User: The target is a DUF559 domain-containing protein from Sphingomonadales: MPRDLSKARELRDNLSLPEGLLWRLLKGSPDGVHFRSQHPIGDYVLDFYCAKAKVAFEIDGIAHDMGDRPERDAARDAWLKGLGIEVVRIPATDVLKSPEDVAESIVRYCKR

The starting binder is a nanobody, numbered sequentially along its chain: EVQLVESGGGLVQAGGSLRLSCVASGIILEDYWMAWYRQPPGNERDWVATIFGDKTEYADSVKGRFTVSRDNAKNTLYLQMNSLEPEDTATYYCWDYDNRIWGQGTLVTVSS

Modelled complex:
Amino acid sequence: MPRDLSKARELRDNLSLPEGLLWRLLKGSPDGVHFRSQHPIGDYVLDFYCAKAKVAFEIDGIAHDMGDRPERDAARDAWLKGLGIEVVRIPATDVLKSPEDVAESIVRYCKR
Amino acid sequence: EVQLVESGGGLVQAGGSLRLSCVASGIILEDYWMAWYRQPPGNERDWVATIFGDKTEYADSVKGRFTVSRDNAKNTLYLQMNSLEPEDTATYYCWDYDNRIWGQGTLVTVSS
Repeated sequence: MPRDLSKARELRDNLSLPEGLLWRLLKGSPDGVHFRSQHPIGDYVLDFYCAKAKVAFEIDGIAHDMGDRPERDAARDAWLKGLGIEVVRIPATDVLKSPEDVAESIVRYCKR
Repeated sequence: EVQLVESGGGLVQAGGSLRLSCVASGIILEDYWMAWYRQPPGNERDWVATIFGDKTEYADSVKGRFTVSRDNAKNTLYLQMNSLEPEDTATYYCWDYDNRIWGQGTLVTVSS
């Protein structure tokens, strides 16, 4: 398929490198599993969210302010757990090394 | 058809510098997630750096010493390697995440 330059530019502007790399694989609903990127919920925004499985996937580790993740968000995770939403954290380096392997693992996790 | 051709490898003394090139055809590099990997003798390929648009990320082992860049007019990806160490000895590969294509690799040997 021809590559849409305006879509590639939007990914550059709105997502980190590992987030953009992974979203390209998840947005096509692999194996029929649908994901939302930058999903708003309550006062939070989830990196990727699968509503059917109620699992959020959060990309960790490369952000320049990585040492100040607020409390590793124990309060946020507890609040999400109260809604039945599980949070799974994924090292950014795993995505950069093999986004296909990460996407496959995410999809398999959502299908249980 | 997409092709990636690495060059610029060679023998260099520790503390030296070297610039690798990856000339691409069949794609416009600016629009693609691209990476440098390296395979030390007898070891697995390791991720070195990723570039998309103006965004870059580096493995911790090379941060501050290596710089990935792109010349859009020449459709060429570069890896500037400074303060080289014997542990940097490896075959270096250019990688296209979308097409899943490696170049042939270029050997870098850092002597003590």

Model: All structures and outcomes here are predictions, not measurements, and real binding may differ.

User: What happens with Ile28Gln in CDR1 and Thr56Tyr in CDR2? Ile28 has no stable contact with the target, and Thr56 just grazes its Leu17.

Model: Predicted affinity rises, and both replacements are kept. Gln28 makes no lasting contact and Tyr56 only grazes Leu17, so the contacts do not explain the gain.

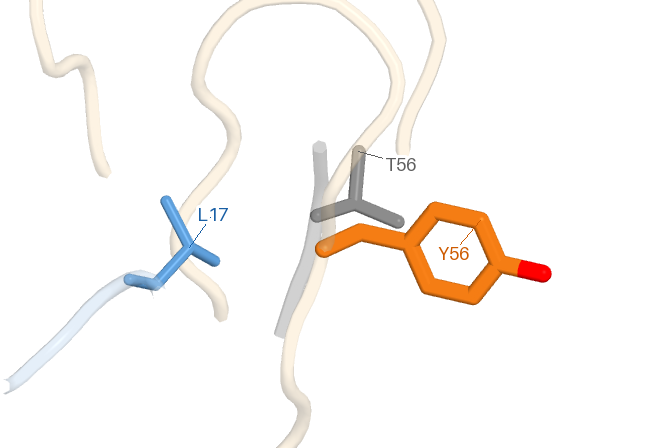
Thr56Tyr beside Leu17, with the old side chain gray, the new one orange and target residues blue. Only one of the repeated predictions is pictured each time, with dashes for its possible hydrogen bonds; a bond that most other predictions lack is treated as absent in the text.

User: Tyr97 in CDR3 rests against target Leu21, Leu96 and Pro99 and hydrogen-bonds to the Leu96 backbone. What does Tyr97Leu do?

Model: The variant is predicted to bind worse than the best design so far, so Tyr97 stays. Its placement is uncertain, but in this setting leucine may miss the ring's reach and hydrogen-bonding hydroxyl.

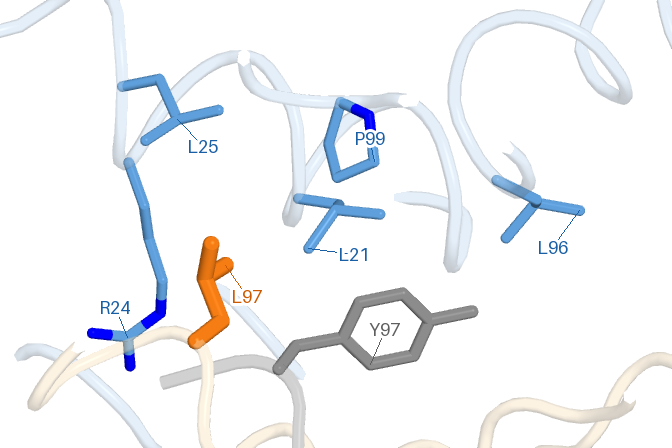
Tyr97Leu with target Leu21, Leu96 and Pro99.

User: How about Thr50Phe in CDR2, where threonine lies against target Leu96?

Model: Computed binding goes down sharply, and the replacement is dropped. No reliable arrangement emerges. Phenylalanine suits a leucine neighbor chemically, but the ring may be too bulky here.

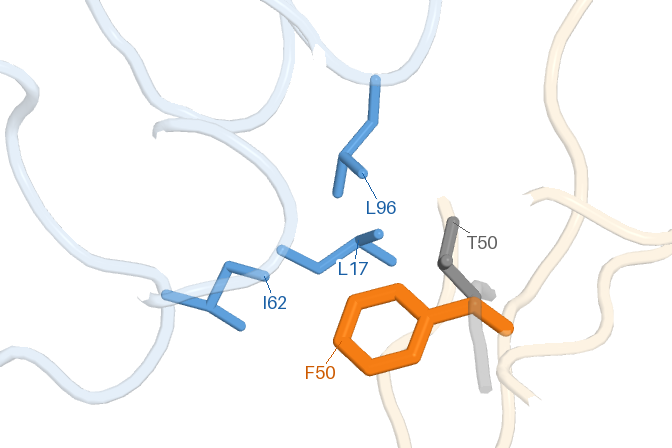
Thr50Phe near target Leu17, Ile62 and Leu96.

User: The next step pairs Tyr32Arg in CDR1 with Gly53Arg in CDR2. Tyr32 touches target Arg3, and Gly53 brushes target Arg12.

Model: Predicted affinity is essentially unchanged, and neither is kept. The new arginines find no steady partner, perhaps because the nearby target residues are also positive. Binder Trp33 gains contact with target Leu17, while Asp31 loses target Leu5, and Phe52 and Lys55 lose target Arg12.

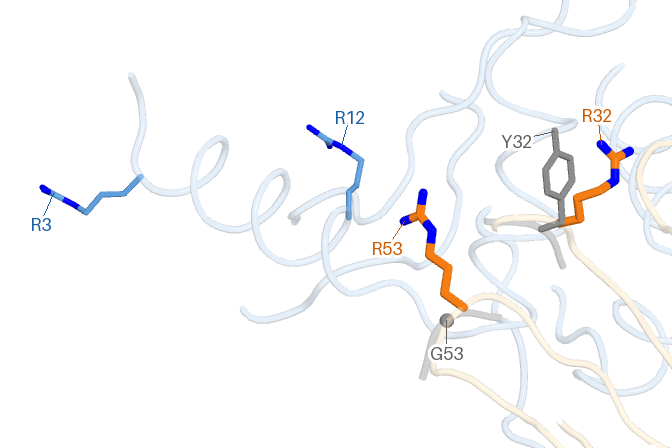
Tyr32Arg and Gly53Arg with target Arg3 and Arg12.

User: And Glu30Ser in CDR1 with Phe52Gly in CDR2? Glu30 skims target Arg12, while Phe52 sits against target Ala8, Arg12 and Leu17.

Model: The modelled interface deteriorates, so both are discarded. The binder's position is unclear. Losing the ring's packing or the negative charge near Arg12 could matter, but this step cannot separate them.

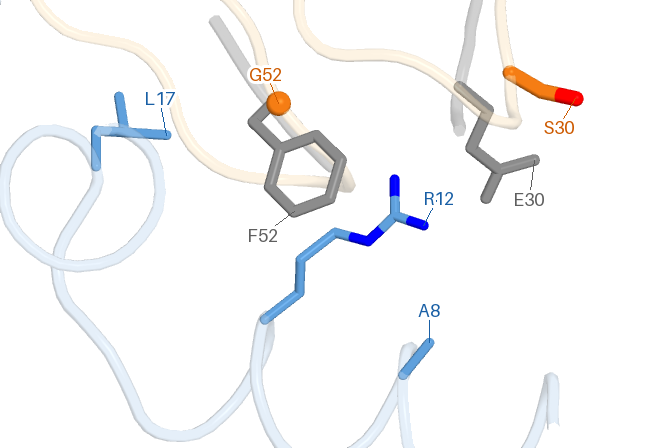
Glu30Ser and Phe52Gly with target Ala8, Arg12 and Leu17.

User: What about Tyr97Val, at the tyrosine that meets target Leu21, Leu96 and Pro99?

Model: It brings a large predicted loss, and Tyr97 remains. There is no trustworthy pose to inspect. Valine is shorter than leucine and fares worse, which suggests that reach matters here.

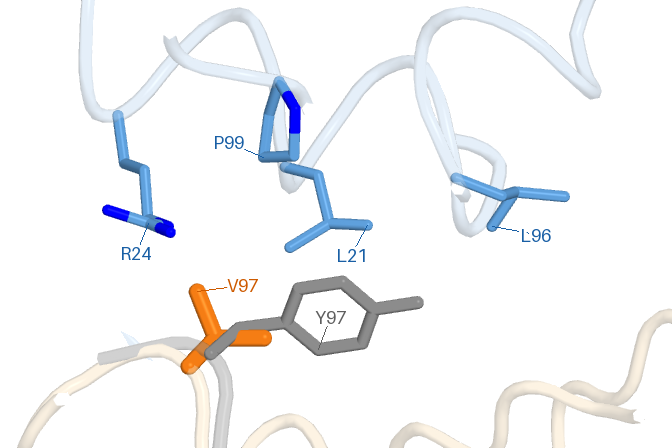
Tyr97Val laid onto the earlier design's pose, with target Leu21, Leu96 and Pro99.

User: Suppose Thr50Arg comes with Gly53Phe. Thr50 contacts target Leu96, and Gly53 lightly touches target Arg12.

Model: Predicted affinity falls steeply, and the pair is set aside. The complex is poorly defined. Both replacements add bulk, and one puts a charge beside a hydrophobic residue, so either could be responsible.

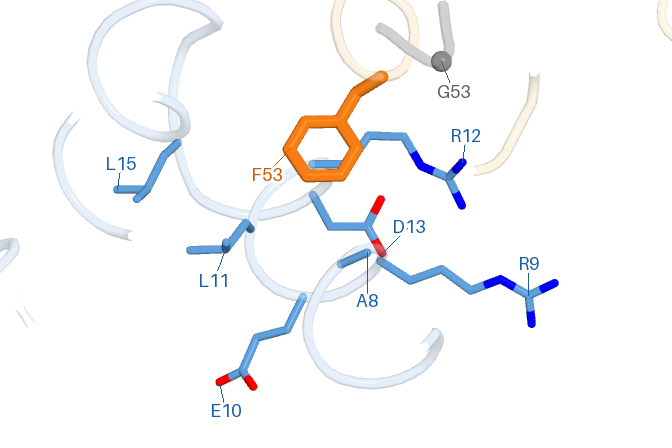
Gly53Phe laid onto the earlier design's pose, with target Ala8, Arg9 and Arg12.

User: Asp31 in CDR1 touches target Leu5 and has a backbone hydrogen bond with target Arg3. How does Asp31Glu fare with Phe52Gly, at the ring against target Ala8, Arg12 and Leu17?

Model: This variant is predicted to bind worse and is not kept. Its docking is uncertain. Both pairs containing Gly52 lose ground, hinting that the ring helps in this design, though its removal is not tested alone.

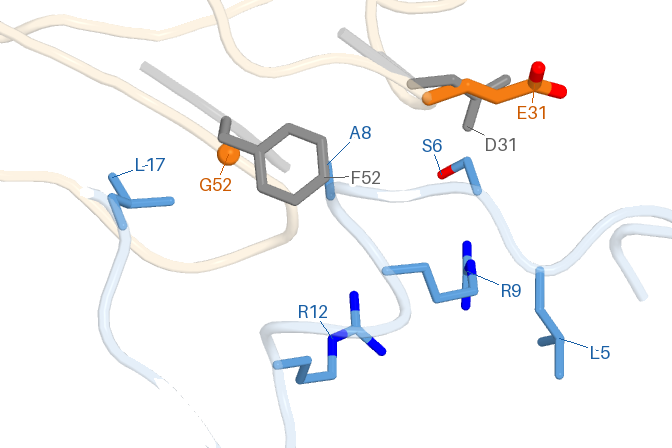
Asp31Glu and Phe52Gly with target Leu5, Ala8, Arg12 and Leu17.

User: Asp98 in CDR3 forms salt bridges with target Arg3 and Arg24. What follows from Asp98Trp?

Model: The modelled interface deteriorates badly, so Asp98 stays. No dependable pose results. The likely cost is the negative charge that pairs with those arginines.

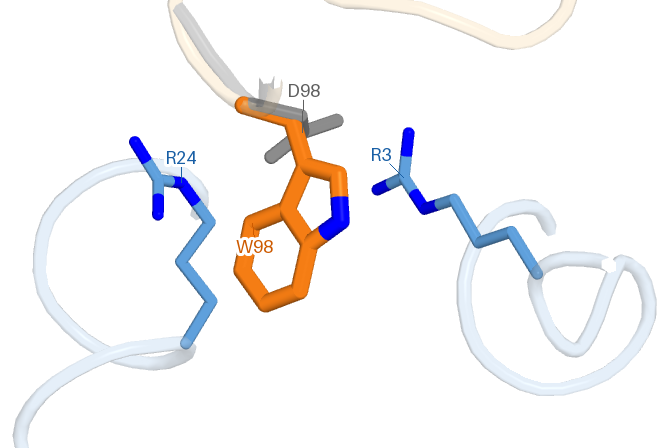
Asp98Trp laid onto the earlier design's pose, with target Arg3 and Arg24.

User: What if Asp31Glu joins Tyr97Leu? Asp31 meets target Arg3 and Leu5, and Tyr97 meets target Leu21, Leu96 and Pro99.

Model: Computed binding goes down, and neither is adopted. Glu31 only brushes target Arg12, Leu97 holds just Leu21, and binder Asp98 loses its salt bridge to Arg3. The thinner packing and lost polar links probably both contribute.

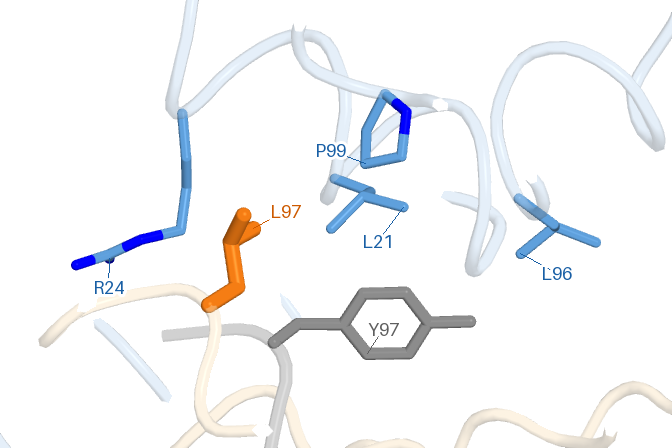
Tyr97Leu with target Leu21, Arg24, Leu96 and Pro99.

User: And Tyr32Thr with Asp98Pro? Tyr32 leans on target Arg3, and Asp98 pairs with target Arg3 and Arg24.

Model: The predicted loss is large, and both are dropped. The binding mode is unresolved. Proline removes the charge and constrains the loop, although Thr32 may share the blame.

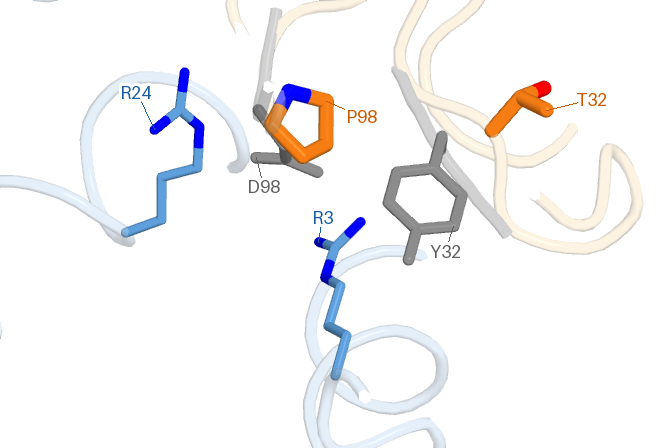
Tyr32Thr and Asp98Pro laid onto the earlier design's pose, with target Arg3 and Arg24.

User: What does Asp98Leu do at the same salt bridges to target Arg3 and Arg24?

Model: Predicted affinity again falls a long way, and the aspartate is retained. The binder has no clear placement. Leucine is much nearer to aspartate in size than tryptophan is, so lost charge seems a better explanation than bulk.

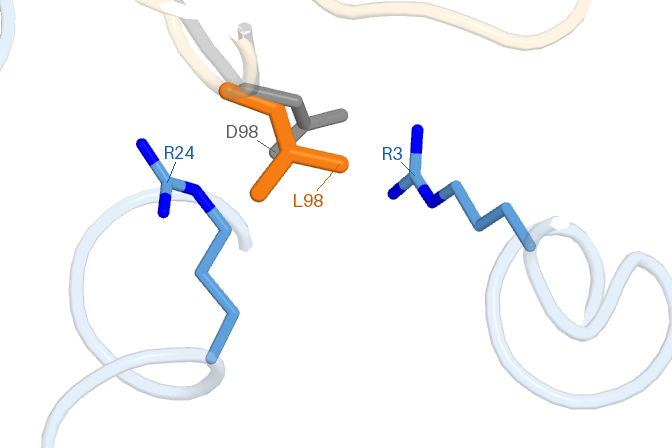
Asp98Leu laid onto the earlier design's pose, with target Arg3 and Arg24.

User: Next come Glu30Thr and, in CDR2, Glu57Asp. Glu30 grazes target Arg12, while Glu57 lies against target Leu17 and Leu96.

Model: The variant is predicted to bind far worse and is discarded. Its contacts cannot be read reliably. Aspartate keeps the charge but shortens the carbon chain available to the leucines, which may matter, though Thr30 could too.

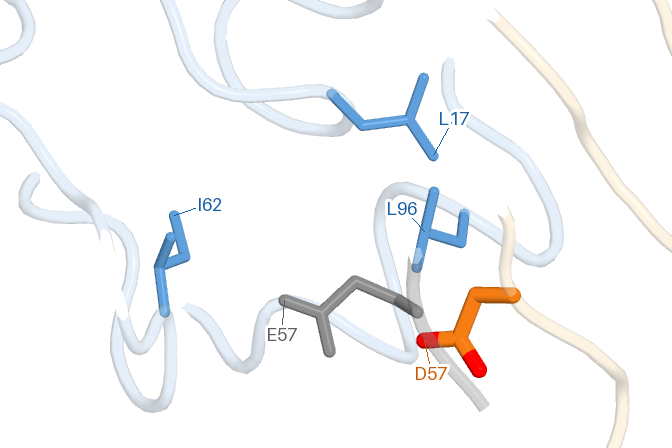
Glu57Asp with target Leu17, Ile62 and Leu96.

User: How about Tyr32Phe with Lys55Thr in CDR2? Tyr32 touches target Arg3. Lys55 lies along target Leu17 and hydrogen-bonds to the backbone of target Arg12 and Leu15.

Model: Computed binding goes down heavily, so neither carries forward. The pose is uncertain. Threonine is probably too short to reach those backbone groups, but the lost hydroxyl at binder position 32 is not ruled out.

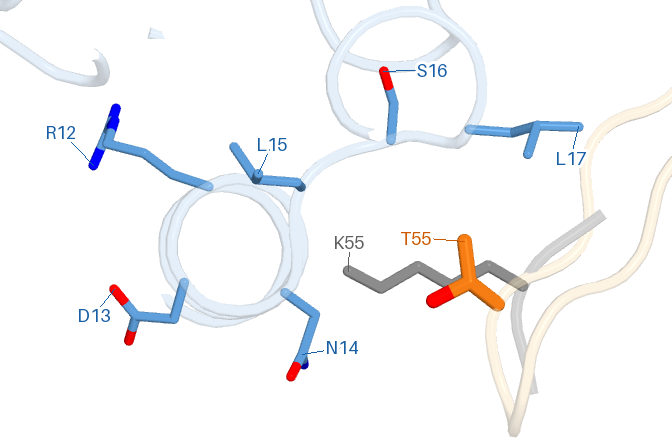
Lys55Thr with target Arg12, Leu15 and Leu17.

User: Trp33 in CDR1 nestles against target Leu11, Gly20, Leu21 and Arg24. What happens with Trp33Tyr?

Model: The modelled interface improves, making this the best design so far. Tyr33 keeps Gly20 and Leu21 and trades Leu11 and Arg24 for Arg12 and Leu17. Binder Tyr97 stops packing against target Leu96. The smaller ring may fit better over the helix surface at Gly20 while still covering its hydrophobic neighbors.

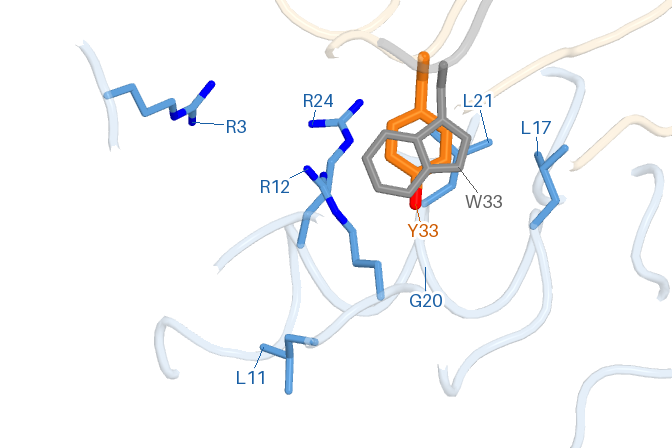
Trp33Tyr with target Leu11, Arg12, Leu17, Gly20, Leu21 and Arg24.

User: In that design, Asp31 touches target Leu5 and forms a salt bridge with target Arg9, and Thr50 contacts target Leu17 and Leu96. What about Asp31Pro with Thr50Ile?

Model: There is a steep predicted loss, and both are rejected. No convincing arrangement appears. Proline cannot form the salt bridge, and isoleucine, like the other replacements for Thr50, may crowd the site. Their effects cannot be separated.

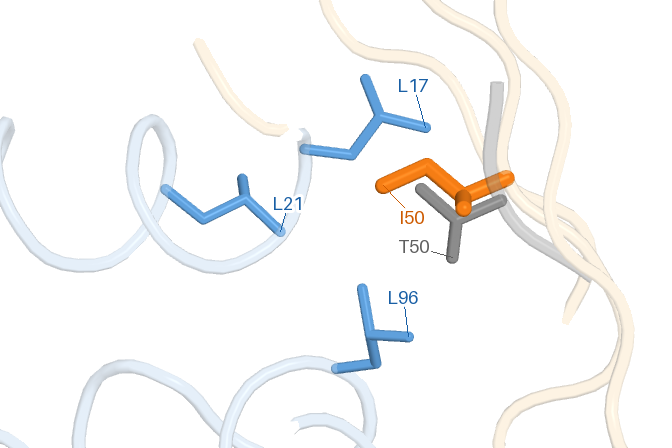
Thr50Ile with target Leu17, Leu21 and Leu96.

User: And Phe52Gly with Tyr97Leu? Phe52 now rests on target Arg12, while Tyr97 touches target Leu21 and Pro99 and hydrogen-bonds to the Leu96 backbone.

Model: Predicted affinity rises, and both are kept. The binder shifts, seating Leu97 against target Leu21, Arg24, Leu25 and Pro99, while Gly52 skims target Leu11 and Leu17. Binder Gln28 gains target Met1 and Arg3, Glu30 also gains Arg3, and Thr50 loses target Leu96.

Each replacement appears earlier only in predicted losses, all with Trp33 present. Perhaps smaller side chains at 33, 52 and 97 together allow a different fit, but neither new replacement can be credited alone.

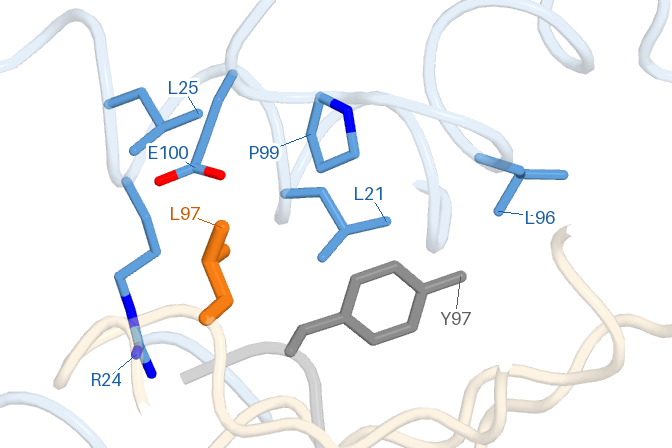
Tyr97Leu with target Leu21, Arg24, Leu25 and Pro99.

User: Which design is best overall?

Model: The one carrying Ile28Gln, Trp33Tyr, Phe52Gly, Thr56Tyr and Tyr97Leu. It is predicted to bind far better than the start, with moderate confidence in its interface: EVQLVESGGGLVQAGGSLRLSCVASGIQLEDYYMAWYRQPPGNERDWVATIGGDKYEYADSVKGRFTVSRDNAKNTLYLQMNSLEPEDTATYYCWDLDNRIWGQGTLVTVSS

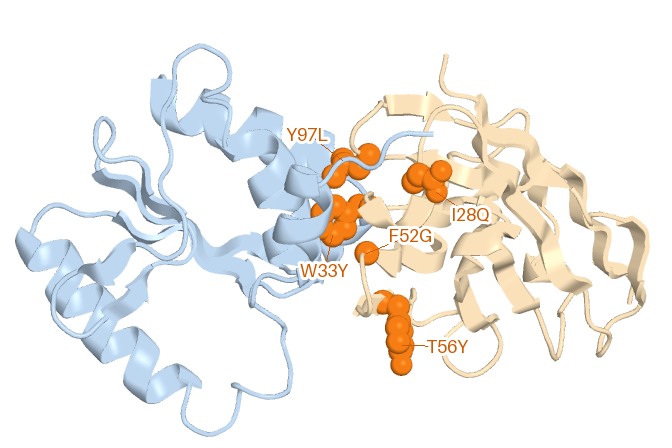
The final complex, with the target pale blue, the binder pale orange and side chains that differ from the start as orange spheres.

User: What does this target want from a binder?

Model: The predictions favor well-fitted hydrophobic cover for its helical surface. Binder Tyr33 lies over target Leu11, Leu17, Gly20 and Leu21, and Leu97 reaches target Leu21, Leu25 and Pro99. That leucine is favored only alongside Tyr33 and Gly52. Small Thr50 and longer Glu57 add cover at target Leu17.

They also favor charge pairing around that patch, most clearly binder Asp98 with target Arg24. In the best design, binder Glu30 and Asp31 pair with target Arg3, and binder Arg100 with target Glu100. Binder Lys55 reaches the backbone of target Asp13 and Leu15. Framework Tyr37 and Trp47 hold target Leu96 and Lys97, though neither is varied.

The predictions argue against an uncharged residue at binder position 98, bulk at 50 and valine at 97. With less certainty, since those replacements come in pairs, they also argue against shortening 55 or 57.